# Mutations in a nanobody designed against a Paracoccus cupin protein

A tryptophan on a β-strand, accompanied by other aromatic and charged residues, marked the site on the target, the (S)-ureidoglycine aminohydrolase cupin domain-containing protein of Paracoccus seriniphilus. The binder was a 121-residue nanobody. All structures were predicted, and each effect came from comparing computed interfaces rather than from measurement.

Target sequence: MSLLKKIDLSEAGDPVPSKCAPEKLIAGDPDFLTWAFDDTGDGHIRTGIWEATPGENHSIKGEMFEFCHLLDGVIEVTEEGHDPRIFRKGDSFIMKPGYRGIWKTIETVRKIYVIVG

Starting binder: EVQLVESGGGLVQPGGSLRLSCAASGRTRSIQTFGWFRQAPGKGRELVASIFTYLDLTYYPDSVEGRFTISRDNAKRMVYLQMNSLRAEDTAVYYCAANLDPDGYAPHYYWGQGTQVTVSS

Folding the sequences together gives this model.
Amino acid sequence: MSLLKKIDLSEAGDPVPSKCAPEKLIAGDPDFLTWAFDDTGDGHIRTGIWEATPGENHSIKGEMFEFCHLLDGVIEVTEEGHDPRIFRKGDSFIMKPGYRGIWKTIETVRKIYVIVG
Amino acid sequence: EVQLVESGGGLVQPGGSLRLSCAASGRTRSIQTFGWFRQAPGKGRELVASIFTYLDLTYYPDSVEGRFTISRDNAKRMVYLQMNSLRAEDTAVYYCAANLDPDGYAPHYYWGQGTQVTVSS
């Protein structure tokens, strides 16, 4: 069985639609889509593609680490106690364990993510 | 893996109170949100309380606001639902749920088996 996986939407199954948890919602009514490409260790390492329409929500990692690479869209990410930052198509960033902030989707965003923890 | 076990259900008169408990075991440090859901016969599951483990943010729908309170005890790995001023419409199977998805884009949900709450005179 191959241990190499290509992240390719043309080979993915249907996405799973979801909504922002109501306790995390700040503004708007964003719709989420998730293509889960891999799950190693019963949720320990999760890799996929995620899409969100405009909206604003809390983003809190707890003990988890997350890598993001934006495939499209515009977001404003504001870490607690820090100035807002804009990320766009082609940008990559990480949110380390303990991160607390606000995720604002300005233009419908699509990203590759890796979550560890 | 996460396992959830509910207890505390039973028969109660209108206006009464019950406290539901949910014991969590396994990889519980990754849980972002605990929730209580209920399901009456012939209906879908309905969220009645949730708590975000890192900010103590809670949510209640209007149907239970002011009557239900979710709380947790990290040391005991327990989640509770205090239900007061119970009404006949609160009759349902109540489920504890855990969500490991920090922002709702890689859902990883675990459910308990449910505990019956019956409110009748």
């Amino acid at each position: 069985m191959s241990l190499l996986k290509k992240i390719d939407l043309s080979e993915a199954g249907d996405p799973v639609p979801s909504k922002c948890a109501p306790e995390k919602l700040i503004a708007g009514d964003p719709d989420f889509l998730t293509w889960a490409f891999d799950d190693t260790g019963d949720g320990h390492i999760r890799t996929g593609i995620w899409e969100a329409t405009p909206g604003e929500n809390h983003s809190i990692k707890g003990e988890m680490f997350e890598f993001c690479h934006l495939l499209d869209g515009v977001i404003e990410v504001t870490e607690e106690g820090h100035d807002p930052r804009i990320f766009r198509k082609g940008d990559s960033f990480i949110m380390k364990p303990g991160y607390r902030g606000i995720w604002k989707t300005i233009e419908t965003v699509r990203k590759i993510y890796v979550i560890v923890g | 893996e996460v396992q959830l076990v509910e207890s505390g259900g039973g028969l109660v008169q209108p206006g009464g109170s019950l406290r539901l408990s949910c014991a969590a075991s396994g990889r519980t440090r990754s849980i972002q949100t605990f929730g209580w859901f209920r399901q009456a016969p012939g209906k879908g599951r309905e969220l009645v309380a949730s708590i975000f483990t890192y900010l103590d943010l809670t949510y209640y729908p209007d149907s239970v606001e002011g009557r239900f309170t979710i709380s947790r005890d990290n040391a005991k790995r327990m989640v509770y639902l205090q239900m007061n001023s119970l009404r006949a419409e609160d009759t349902a199977v109540y489920y504890c749920a855990a969500n490991l998805d920090p922002d709702g884009y890689a859902p990883h949900y675990y459910w308990g088996q449910g505990t019956q709450v019956t409110v009748s005179s």

Numbering ran sequentially along each chain, without an antibody scheme. Each variant was made from, and compared with, the baseline, meaning the best design up to that point.

## Q32L and Y105W

In the binder's CDR1, Q32 grazed target K24 and the I60–G62 loop. In CDR3, Y105 lay against target W50, E66, K111, Y113 and I115 and hydrogen-bonded to E66 and, through its backbone, T34. According to the model, the two mutations left binding about the same, and neither was kept. L32 remained peripheral, W105 packed only against target W50 and Y113, and binder L47 reached target P22, so gains and losses may have cancelled.

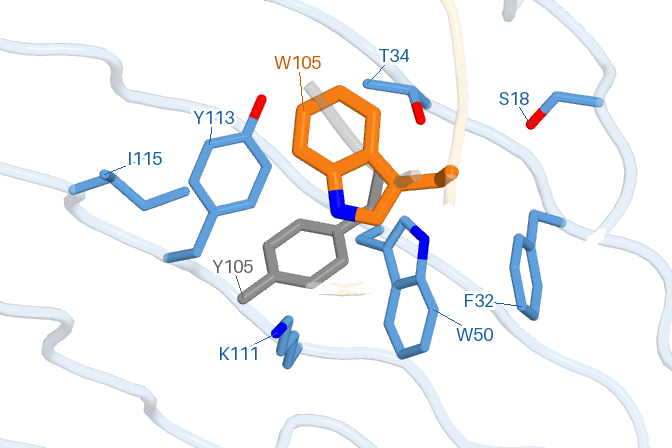
Y105W near target W50 and Y113, with the old side chain gray, the new one orange and target residues blue. Here and below, any dashes link polar atoms that lie close in one sampled model; the text follows the consensus of the predictions, so the two can differ.

## S30I

Binder S30, in CDR1, brushed target M64 and G117. With S30I introduced, predicted affinity held steady and the baseline stood. Isoleucine rested against target M64, but extra nonpolar contact here apparently added little.

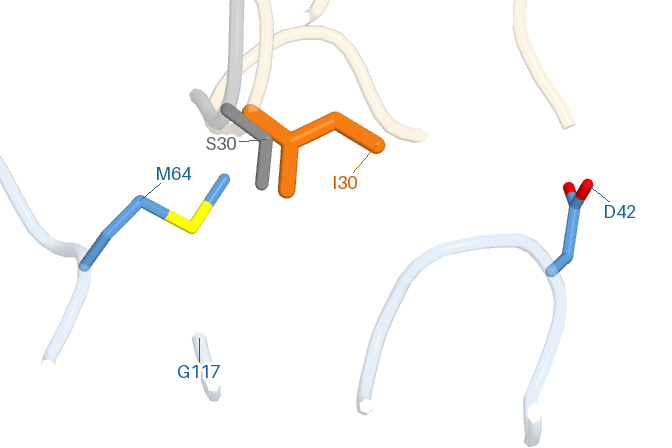
S30I beside target D42, M64 and G117.

## L100G and Y110R

In CDR3, the backbone of binder L100 hydrogen-bonded to target R46, and binder Y110 bonded to target D42. The double mutant was predicted to grip about as firmly as the baseline and was set aside. G100 preserved the backbone bond, while R110 only skimmed target D42, suggesting that neither original side chain was essential.

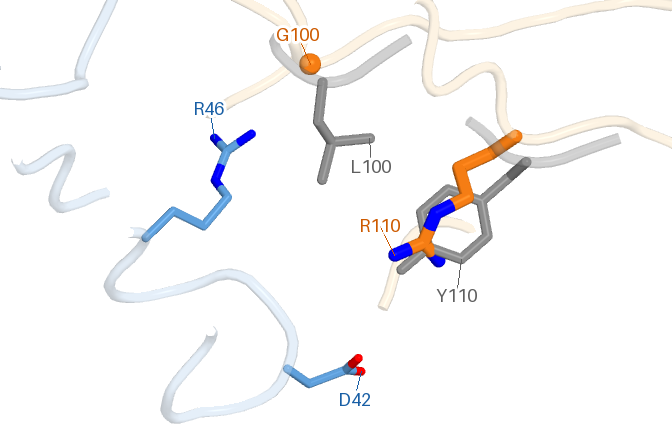
L100G and Y110R with target D42 and R46.

## Y59F and Y105F

These mutations removed hydroxyls from binder Y59, which met target P22 from CDR2, and binder Y105, which bonded to target E66. Modelled binding was essentially unaffected, and both tyrosines stayed. F59 contacted target P22 and E23. F105 lost the hydrogen bonds but retained packing with target W50, K111, Y113 and I115, so the ring probably supplied much of tyrosine's contribution.

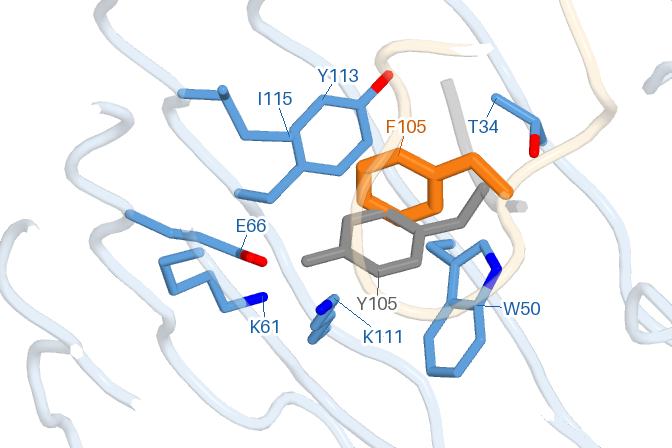
Y105F among target W50, E66, K111, Y113 and I115.

## L57I

Binder L57, in CDR2, made only glancing contact with target E23 and H58. With L57I in place, predicted affinity rose sharply, and the variant became the baseline. I57 packed against both residues, and binder Q32 gained a hydrogen bond to target K24. Branching nearer the backbone probably fitted the same nonpolar volume more closely to this surface.

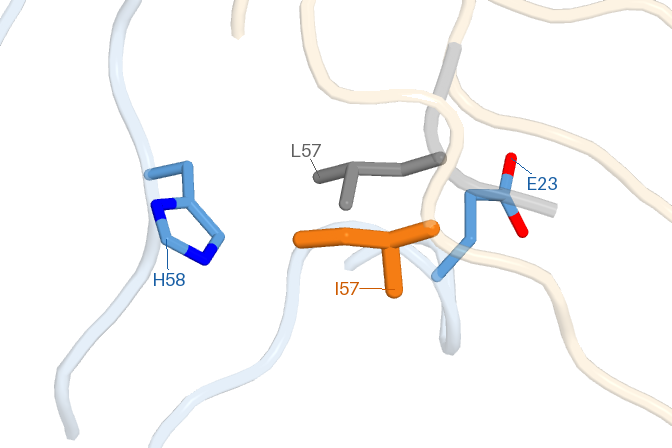
L57I beside target E23 and H58.

## D103S and H108D

In CDR3, binder D103 hydrogen-bonded to target S59 and formed a salt bridge with target K61, but sat near the target's like-charged E66. Binder H108 had no stable contact. The mutations yielded a binder predicted to grip more firmly, and both were carried forward. S103 hydrogen-bonded to target K61 and E66, and binder P102 gained packing with K61, although backbone bonds to target K24 and S18 disappeared. D108 remained unengaged. Relief of acid–acid repulsion was a plausible cause, though neither mutation was tested alone.

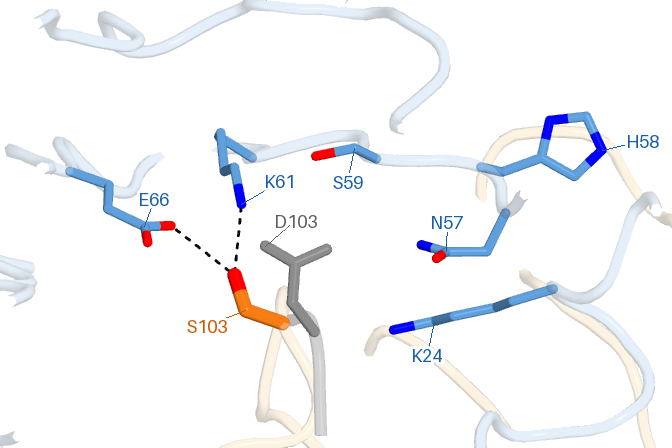
D103S with target S59, K61 and E66.

## P102A

Binder P102, in CDR3, leaned on target K61 and M64. According to the model, P102A greatly decreased binding, and proline was retained. Alanine scarcely reached target K24, I60 and M64, and the bonds from binder Q32 and S103 to target K24 and E66, respectively, were lost. Proline probably provided both packing surface and a constrained loop shape.

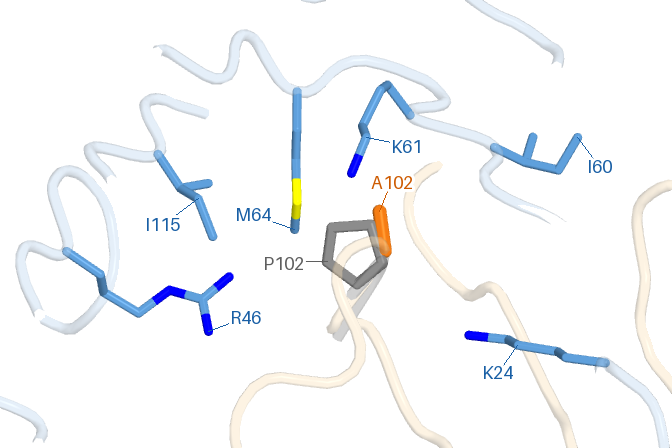
P102A near target K24, I60, K61 and M64.

## L55E and D101Y

Binder L55, in CDR2, covered target H58 and I60, while the backbone of binder D101, in CDR3, bonded to target K24. With both mutations introduced, computed affinity fell steeply, and they were dropped. E55 formed a salt bridge with target R100, and Y101 met target R46 and Y113, but binder Q32 lost its bonds to target K24 and I60. The new contacts apparently could not replace the old ones; either mutation could have been responsible.

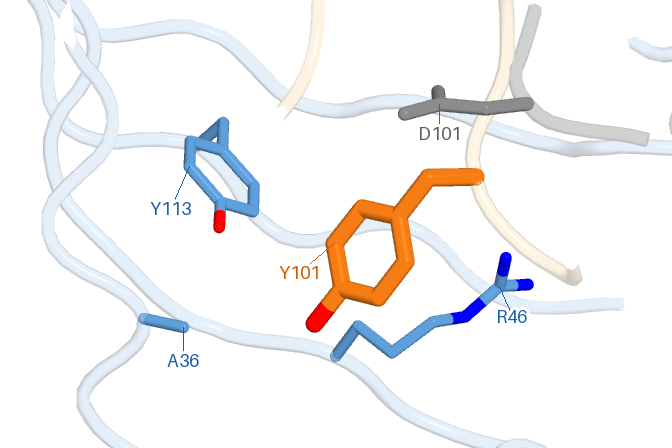
D101Y with target A36, R46 and Y113.

## Y105W

Binder Y105 occupied the patch around target W50 and now hydrogen-bonded to target K111 as well as E66. Y105W alone yielded a binder expected to grip less firmly, and it was not kept. Tryptophan again retained only target W50 and Y113, probably because its larger ring fitted poorly. The earlier neutral result may have reflected the accompanying Q32L or the different baseline.

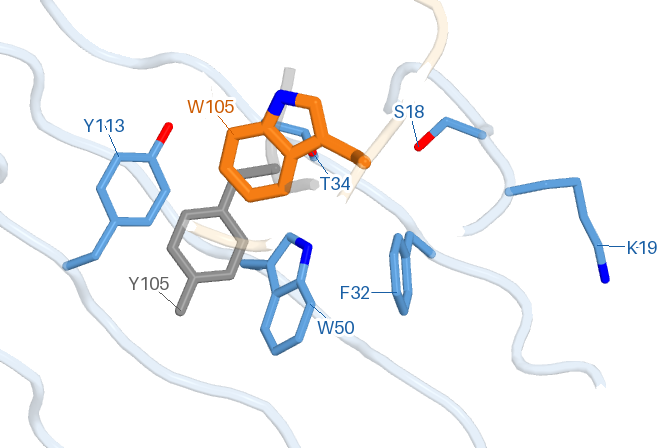
Y105W near target W50 and Y113, with the old binder laid onto the new pose.

## I57S

Binder I57 sat against target E23 and H58. In the model, I57S decreased binding substantially, so isoleucine stayed. Serine hydrogen-bonded to the backbone of target E23 but gave up the packing, and binder Y54 and L55 also lost contacts. Together with L57I, this suggested a need for nonpolar bulk of a particular shape.

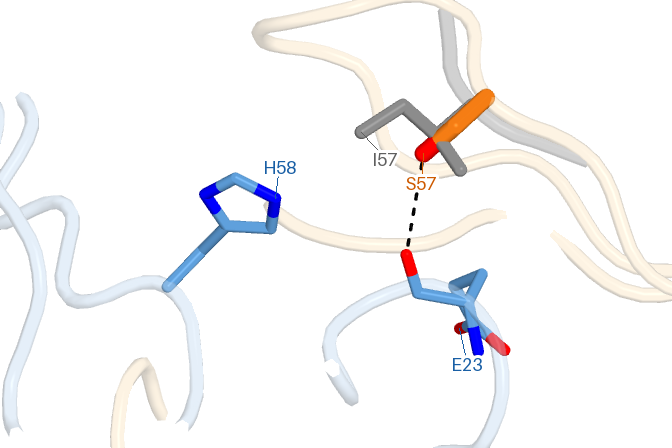
I57S beside target E23 and H58.

## Y105K

This mutation replaced the binder ring that spanned target W50, E66, K111, Y113 and I115. With lysine introduced, predicted affinity fell far below the baseline, which was retained. K105 packed only against target Y113 and approached the target's positive R46. Loss of the aromatic surface, compounded by repulsion, was the likely cause.

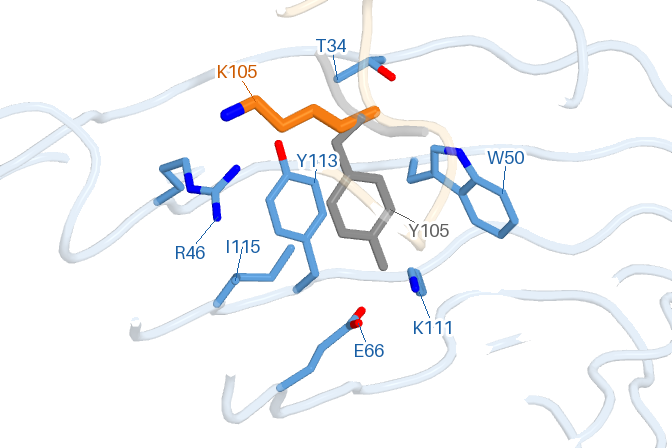
Y105K among target R46, W50, E66 and Y113.

## S30D and L100R

Binder S30 and L100 lightly touched target E63 and M64, respectively. The mutations yielded a binder predicted to hold the target more firmly, and it became the baseline. D30 packed against target E63 and hydrogen-bonded to its backbone despite their like charges, while binder R100 stayed marginal. The new bond may have outweighed the repulsion, but the two mutations' effects were not separated.

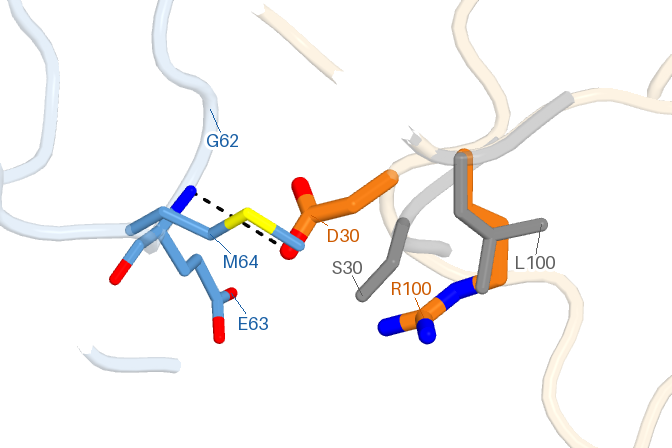
S30D and L100R with target G62, E63 and M64.

## R27H and S50Y

Binder R27, in CDR1, grazed target G117, and binder S50, in CDR2, hydrogen-bonded to target E23. According to the model, the pair greatly decreased binding, and it was rejected. No reliable pose emerged, leaving the new contacts unknown. Tyrosine may have been too bulky beside the target helix, although R27H could also have contributed.

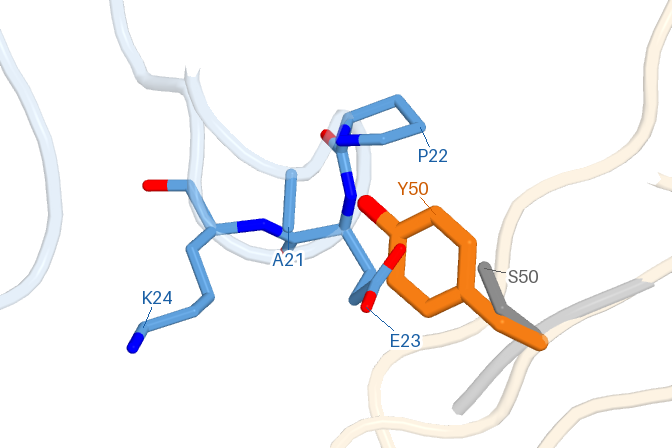
S50Y near target P22, E23 and K24, with the variant laid onto the earlier design's pose.

## S50D and Y105W

Binder S50 bonded to target E23, and binder Y105 to target E66 and K111. With both replaced, predicted affinity dropped sharply, and the baseline stood. The binder could not be placed with confidence. Aspartate may have been repelled by target E23, adding to the cost seen for Y105W alone.

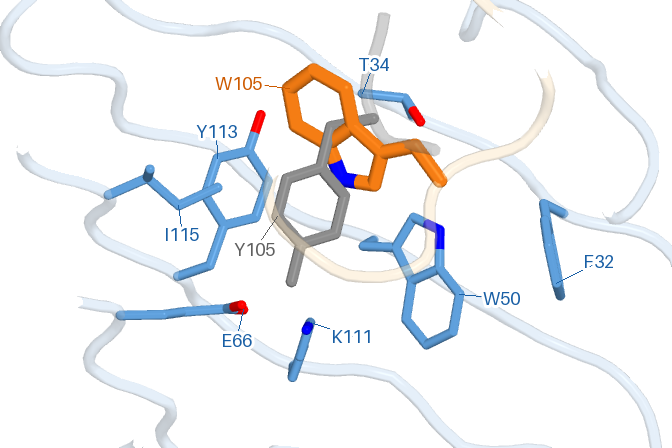
Y105W with target W50, E66, K111 and Y113.

## T33S

Binder T33, in CDR1, both packed against and hydrogen-bonded to target E23. T33S yielded a binder with a much weaker predicted grip and was discarded. Serine kept both interactions, so the local contacts did not explain the result. Elsewhere, binder D30 and Q32 lost hydrogen bonds and binder Y54 shifted toward target E80 and R100, hinting that threonine's methyl group helped position the loops.

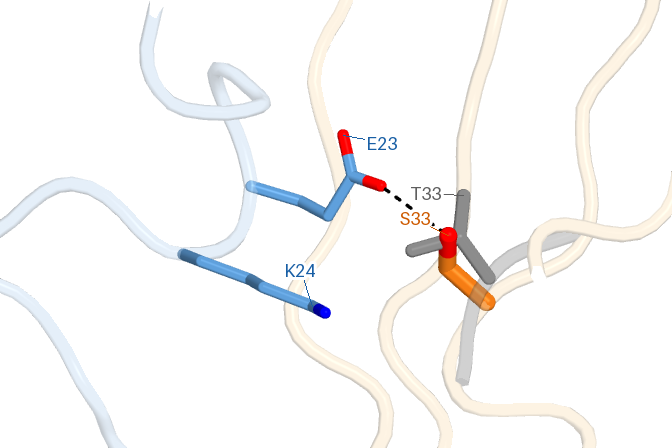
T33S beside target E23 and K24.

## R100N and G104S

In CDR3, binder R100 skimmed target M64, and binder G104 lay loosely by target S18, F32, T34 and W50. The model indicated that these mutations decreased binding, and neither was kept. N100 remained marginal, S104 pressed against target F32, and binder D30 lost its bond to target E63. A side chain at 104 may have displaced the loop, though losing the arginine could also have mattered.

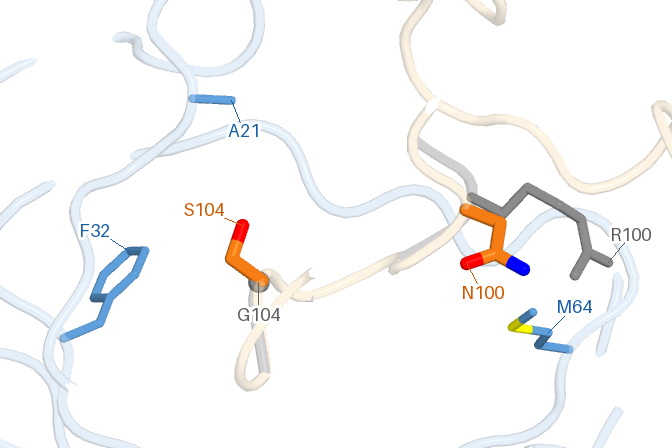
G104S and R100N with target A21, F32 and M64.

## A106D

Binder A106, in CDR3, had no persistent contact with the target. With A106D introduced, predicted affinity rose, and the variant became the baseline. Aspartate found no steady partner either, so the contacts offered no explanation.

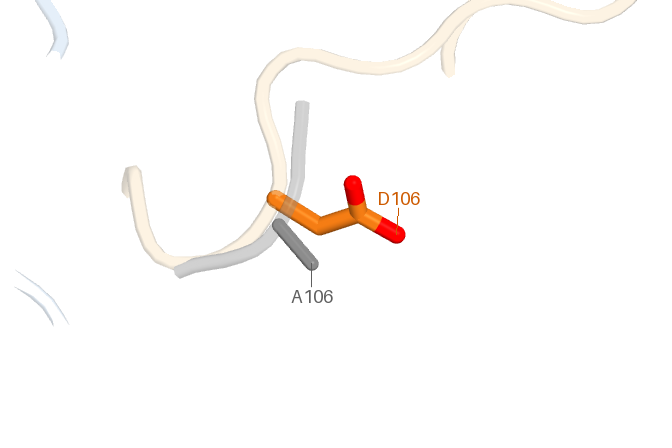
A106D, with no target residue close enough to be drawn.

## The design with S30D, L57I, L100R, D103S, A106D and H108D

The best design overall combined these six mutations. It was predicted to bind far better than the starting nanobody, with a confidently modelled interface.

Final binder: EVQLVESGGGLVQPGGSLRLSCAASGRTRDIQTFGWFRQAPGKGRELVASIFTYLDITYYPDSVEGRFTISRDNAKRMVYLQMNSLRAEDTAVYYCAANRDPSGYDPDYYWGQGTQVTVSS

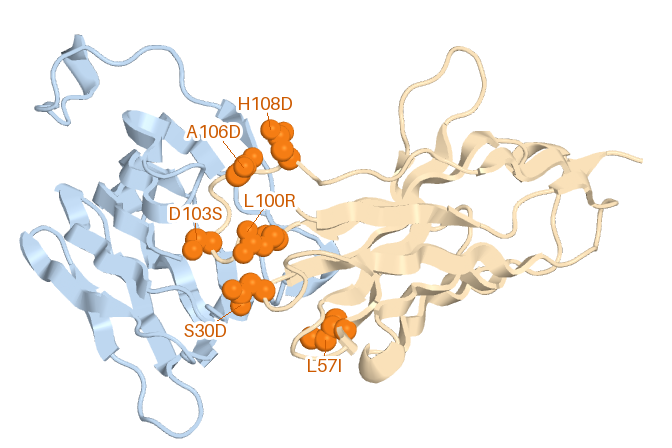
The whole final complex, with the target pale blue, the binder pale orange and side chains differing from the start as orange spheres.

In CDR3, the predictions favored a six-membered aromatic ring at binder position 105 against target W50, K111, Y113 and I115, with tyrosine adding hydrogen bonds. They also favored proline at binder 102 against target K61 and M64. Near target E23 and H58, the preferred binder residues were the β-branched T33 and I57.

Paired mutations gave less direct support for a small hydroxyl side chain at binder 50 and 103, leucine at 55, glycine at 104 and aspartate at 30. Binder D106 was favored without an evident contact.

The predictions argued against trimming binder positions 33, 57 or 102, against lysine or tryptophan at 105 and, less certainly, against bulk or negative charge at 50. Close nonpolar fit in CDR2 appeared to be worth more than the polar contacts that replaced it.